The surface this antibody covers on U6 snRNA-associated Sm-like protein LSm6 runs from a short helix across several β-strands, mixing nonpolar patches with acidic side chains. Every structure and outcome here reflects a computer prediction of the interface, and none is a laboratory measurement.

Target sequence: MSRKEALSQFINQIHGRPVAVKLNNGVDYRGVLACLDGYMNICLEQTEEYVNGQLKNKYGDAFIRGNNVLYISTQKRRV

Starting antibody Fv: VH: QVQLVQSGAEVKKPGSSVKVSCKASGYAIKDYFAHWVRQAPGQGLEWIGYILLSADYVEYNQKFKDKATITADESTNTAYMELSSLRSEDTAVYYCARLKVYGAYWGQGTLVTVSS VL: DIQMTQSPSTLSASVGDRVTITCSASSSLNFIHWYQQKPGKAPKLLIYTTSSLQSGVPARFSGSGSGTEFTLTISSLQPDDFATYYCHQPQFIPFTFGQGTKVEVK

Residues are numbered sequentially along each chain, and those marked heavy or light belong to the antibody. At the start, the heavy chain lies over target Glu45 and the strand from Gly60 to Phe63, while the light chain meets target Asn12, His15, Cys35 and Asp37. Each mutant is built on the running best and compared with it.

## Heavy Lys100Arg

Lys100Arg, in heavy CDR3, is predicted to diminish binding. The lysine only grazes target Glu45, whereas arginine rests against it and forms salt bridges with both Glu45 and Asp61. These contacts look favorable and do not explain the loss, though charge pairs must always repay the cost of shedding water. The starting design remains the running best.

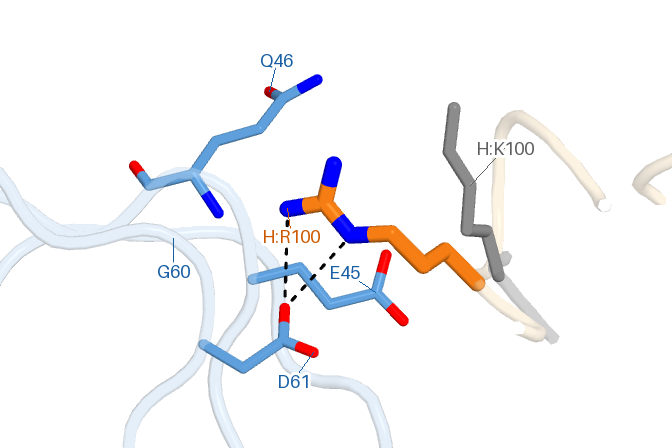
Heavy Lys100Arg near target Glu45 and Asp61, with the old side chain in gray, the new one in orange and target residues in blue. The close-ups each come from a single predicted structure, whose polar contacts are dashed; some don't hold up in repeat predictions, and the text doesn't count them.

## Heavy Tyr32Asp

Predicted binding is weaker with Tyr32Asp in heavy CDR1. The tyrosine lies against target Gly60 and Asp61; aspartate gives up Gly60 and brings its negative charge close to Asp61. Repulsion and lost packing probably outweigh a new salt bridge from heavy Lys100 to Asp61, and the tyrosine stays.

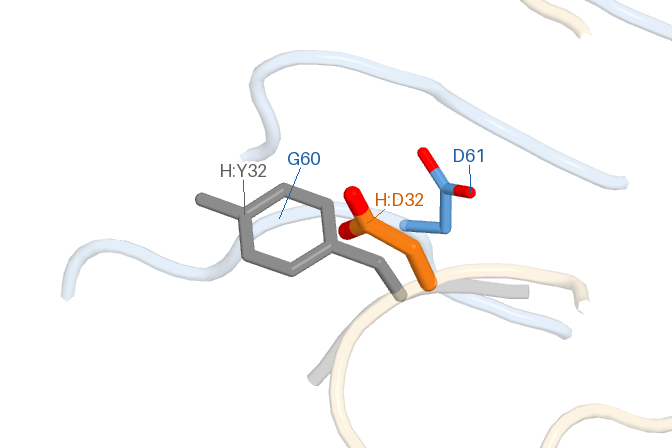
Heavy Tyr32Asp beside target Gly60 and Asp61.

## Heavy Leu99Phe

Leu99Phe, in heavy CDR3, brings a predicted gain. Neither side chain does more than brush target Glu45, but contacts appear elsewhere: heavy Phe33 with target Phe63, heavy Tyr50 with Cys43, and light Phe92 with Leu36. The larger ring may act indirectly by propping up the surrounding loops. This mutant becomes the running best.

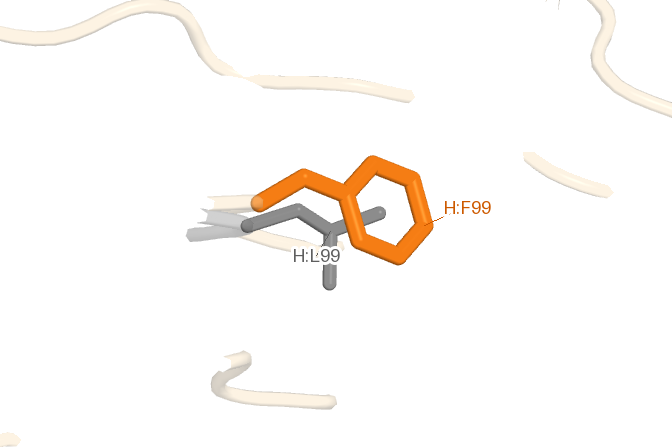
Heavy Leu99Phe, with no target residue close enough to be drawn.

## Light Gln91Leu

The Gln91Leu mutant, altered in light CDR3, scores above the running best. Glutamine hydrogen-bonds to target Asn12 and His15 and lies against the histidine. Leucine forfeits those bonds but packs against Asn12, His15 and Cys35, keeping the backbone hydrogen bond to Leu36. Light Ser28 also gains a backbone hydrogen bond to Asn12. The site appears to value nonpolar filling over polar pairing, and the leucine is carried forward.

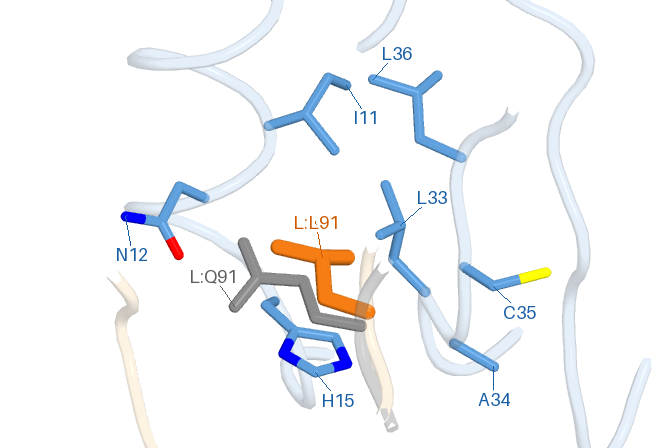
Light Gln91Leu among target Asn12, His15, Cys35 and Leu36.

## Light Pro90Asn

Pro90Asn, next door in light CDR3, is predicted to boost binding. Both residues make only glancing contact with target His15, Ala34 and Cys35. However, light Leu91 now reaches target Ile11, heavy Val101 meets His15, and heavy Tyr102 settles against Gly16, while light Asn30 loses its hydrogen bond to the His15 backbone. Removing proline's backbone constraint may let the loops seat more closely. Asn90 joins Phe99 and Leu91 in the running best.

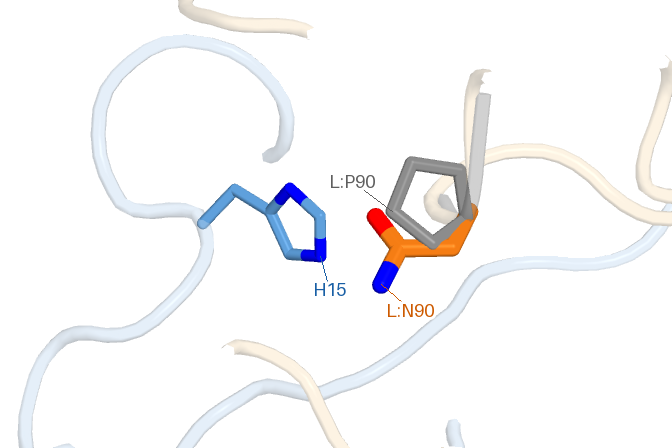
Light Pro90Asn near target His15.

## Heavy Tyr57Val

Tyr57Val, in heavy CDR2, leaves predicted binding essentially unchanged. Valine touches target Phe63 as tyrosine does, suggesting that this contact needs no aromatic ring. Heavy Glu59 also comes up against the like-charged target Asp37, with no evident net penalty. The running best keeps its tyrosine.

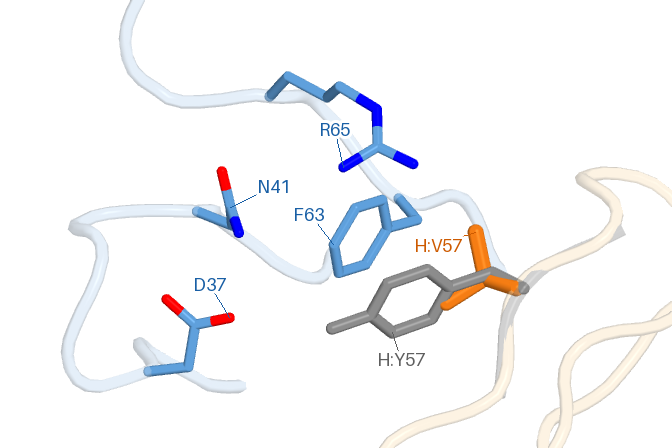
Heavy Tyr57Val near target Asp37 and Phe63.

## Heavy Ser54Gln

Also in heavy CDR2, Ser54Gln is predicted to be harmless but no help. Serine hardly reaches target Asp61, while the longer glutamine extends to target Tyr59, and heavy Glu59 again approaches target Asp37. The added contact may be too peripheral to matter, and the mutation is not kept.

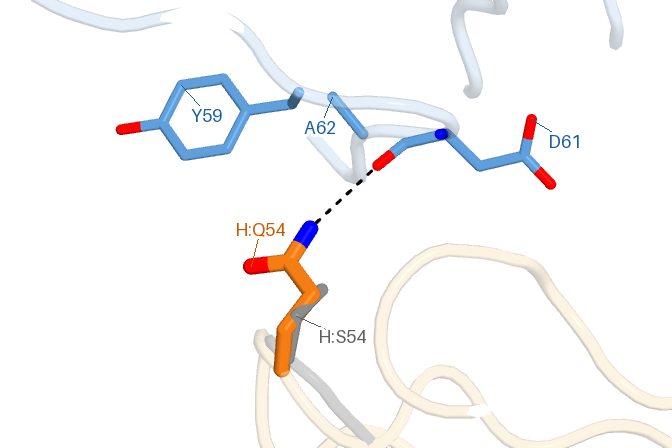
Heavy Ser54Gln near target Tyr59 and Asp61.

## Light Phe31Met

With Phe31Met in light CDR1, the mutant scores level with the running best. Both side chains lean on target His15, so a flexible nonpolar chain seems able to stand in for the ring. Phenylalanine is retained.

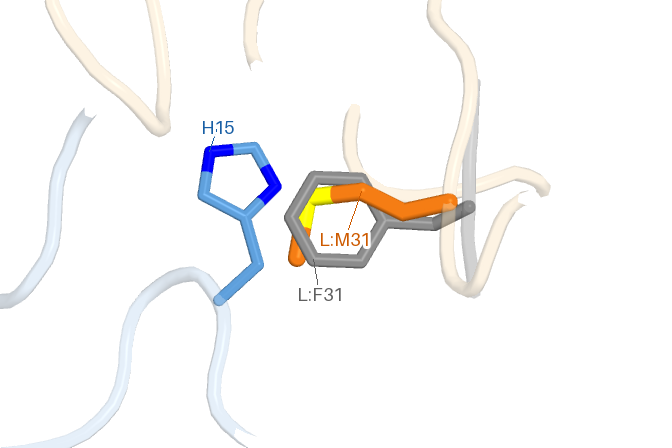
Light Phe31Met against target His15.

## Light Leu91Gln

Leu91Gln, which restores the original light CDR3 residue, gives a predicted loss. Glutamine recovers its hydrogen bonds to target Asn12 and His15, and light CDR1 gains hydrogen bonds too. Yet position 91 stops packing against Ile11, Asn12 and Cys35, and heavy Val101 leaves His15. Leucine stays, its packing apparently worth more than the extra bonds with either proline or asparagine at light 90.

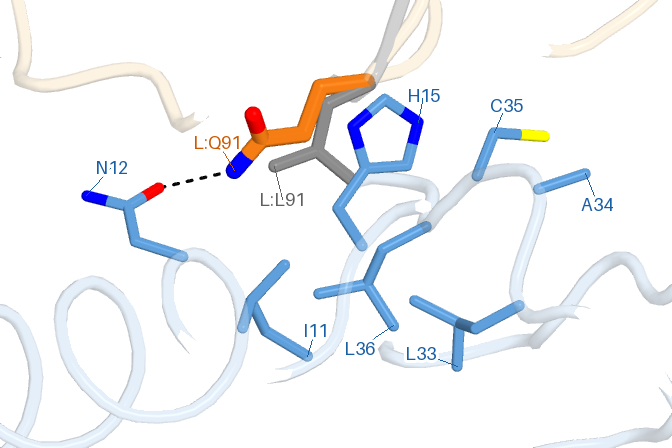
Light Leu91Gln among target Ile11, Asn12, His15 and Cys35.

## Light Leu29Phe

Leu29Phe, in light CDR1, yields neither a predicted gain nor a loss. Each residue merely skims target Asn12, so the added bulk has little to engage. Light Leu91 slips off target Cys35 without apparent cost, and the running best stands.

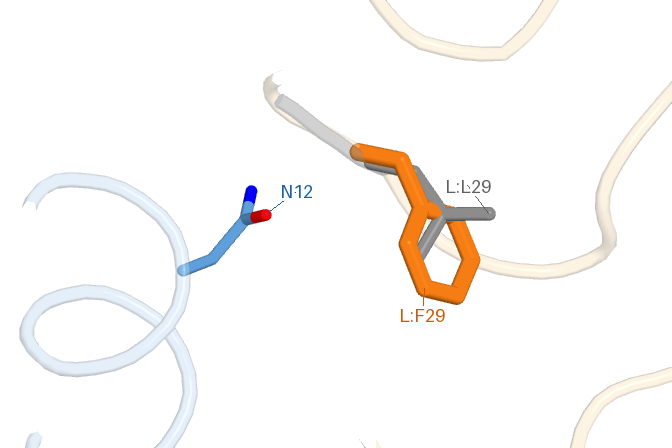
Light Leu29Phe near target Asn12.

## Heavy Tyr102Asn

Predicted binding is about the same after Tyr102Asn in heavy CDR3. Tyrosine rests on target Gly16 and hydrogen-bonds to its backbone, while asparagine makes no lasting contact with the target. Heavy Val101 also loses its contact with His15. These interactions seem dispensable, but removing them offers no advantage, so the tyrosine remains.

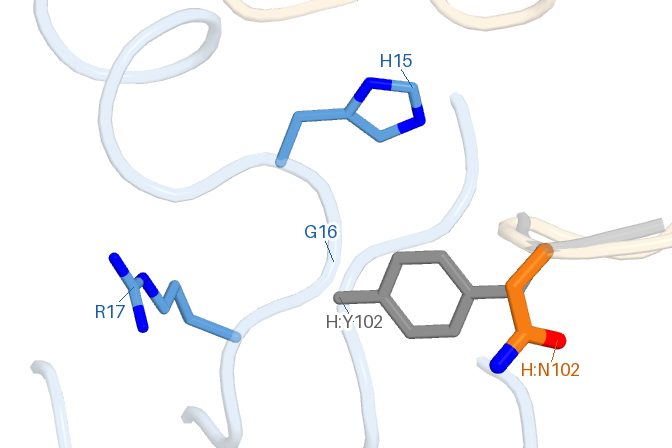
Heavy Tyr102Asn near target His15, Gly16 and Arg17.

## Heavy Phe33Ile

Phe33Ile, in heavy CDR1, is predicted to be harmful. Phenylalanine spans target Cys43, Asp61 and Phe63. Isoleucine keeps the first two contacts and the backbone hydrogen bond to Asp61, but falls short of Phe63. Heavy Glu59 also nears target Asp37, and heavy Val101 leaves His15. Since both shifts occur in neutral mutants too, the lost contact between aromatic rings is the likelier cause. The mutation is dropped.

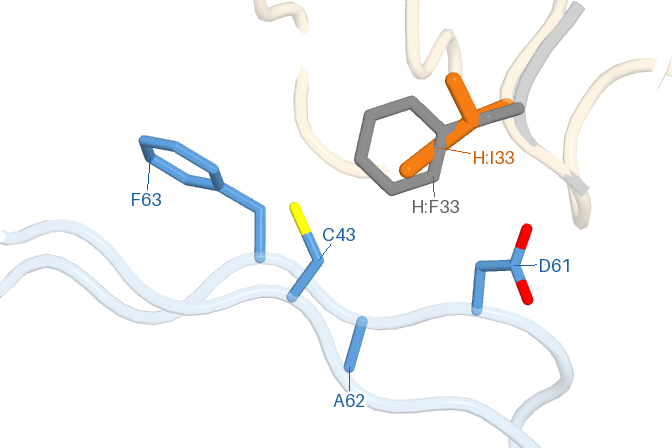
Heavy Phe33Ile beside target Cys43, Asp61 and Phe63.

## Light Leu91Ala

The light CDR3 mutant Leu91Ala scores below the running best. Alanine retains target His15 and the backbone bond to Leu36, but cannot reach Ile11, Asn12 or Cys35. Neighboring loops trade contacts, with heavy Val101 and Tyr102 losing some packing as light Asn30 and Asn90 gain hydrogen bonds to target His15. A methyl group is probably too small to fill the site, and leucine is kept.

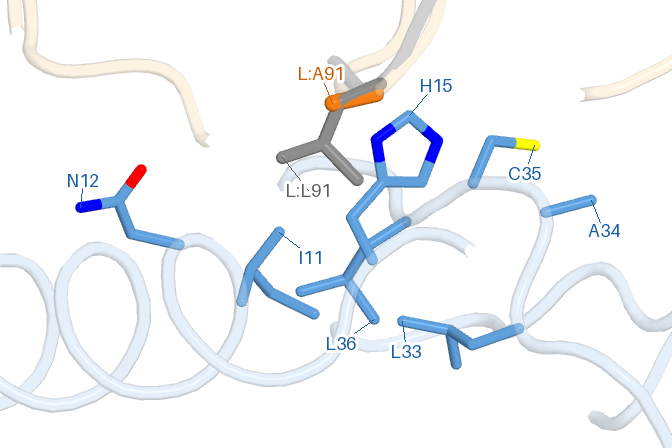
Light Leu91Ala among target Ile11, Asn12, His15 and Cys35.

## Light Leu91Ser

At the same position, Leu91Ser produces a large predicted loss. Like alanine, serine holds only target His15 and the Leu36 backbone, and heavy CDR3 loses the same packing. Light Asn30 stops packing on target Asn12 and bonds to the backbone of Gln13 and His15. Serine is both small and polar, plausibly combining the drawbacks of alanine and glutamine. The running best is unchanged.

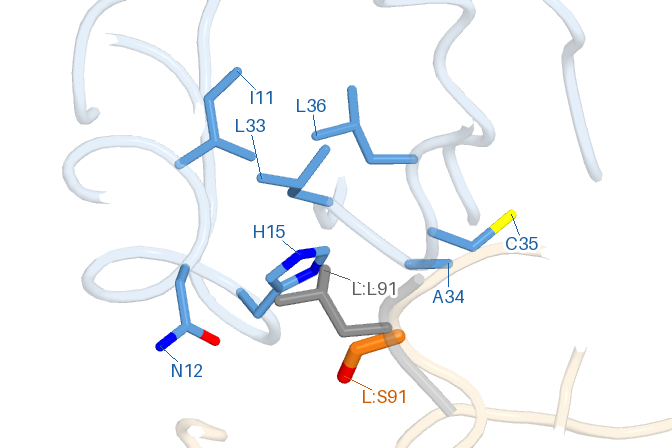
Light Leu91Ser among target Ile11, Asn12, His15 and Cys35.

## Heavy Val101Tyr

Predicted binding is far weaker with Val101Tyr in heavy CDR3. Valine nestles among target His15, Gly16, Ala34 and Glu45. Tyrosine keeps Gly16 and Glu45, including the backbone hydrogen bond to the latter, but exchanges His15 and Ala34 for Val32. Heavy Tyr102 loses its hold on Gly16, and heavy Glu59 presses against target Asp37. Because the Tyr102 contacts appear dispensable, a bulky ring's poor fit in valine's niche is the more probable explanation. Valine stays.

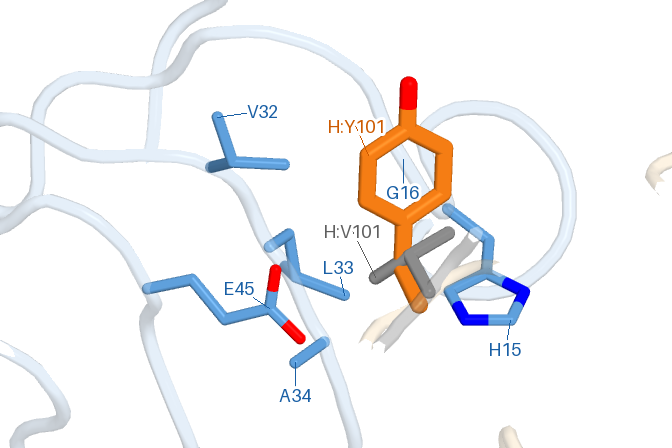
Heavy Val101Tyr among target His15, Gly16, Val32, Ala34 and Glu45.

## What the predictions favor

The best design overall carries heavy Leu99Phe and light Pro90Asn/Gln91Leu. It scores far above the starting design, and its interface is predicted with confidence.

Final antibody Fv: VH: QVQLVQSGAEVKKPGSSVKVSCKASGYAIKDYFAHWVRQAPGQGLEWIGYILLSADYVEYNQKFKDKATITADESTNTAYMELSSLRSEDTAVYYCARFKVYGAYWGQGTLVTVSS VL: DIQMTQSPSTLSASVGDRVTITCSASSSLNFIHWYQQKPGKAPKLLIYTTSSLQSGVPARFSGSGSGTEFTLTISSLQPDDFATYYCHQNLFIPFTFGQGTKVEVK

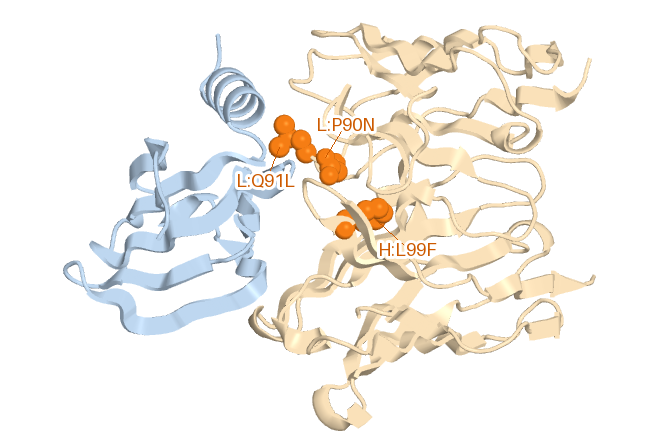
The whole final complex, with the target in pale blue, the antibody in pale orange and the side chains that differ from the start as orange spheres.

The predictions favor well-fitted nonpolar side chains at three main sites. Light 91 does best with leucine, bridging target Ile11, Asn12, His15 and Cys35. Heavy 101 suits a compact valine against target His15, Gly16 and Ala34, and heavy 33 prefers an aromatic ring that reaches from target Cys43 to Phe63. Each also makes a backbone hydrogen bond, to target Leu36, Glu45 and Asp61 respectively. Behind them, heavy Phe99 and light Asn90 appear to help by positioning their neighbors. Heavy 54, 57 and 102 and light 29 and 31 each tolerate the one replacement tried.

The predictions argue against a small or polar residue at light 91, a bulky ring at heavy 101, and an acid in place of heavy Tyr32 beside target Asp61. They also favor lysine over arginine at heavy 100, so extra salt bridges or hydrogen bonds alone are no reason to expect stronger binding to this surface.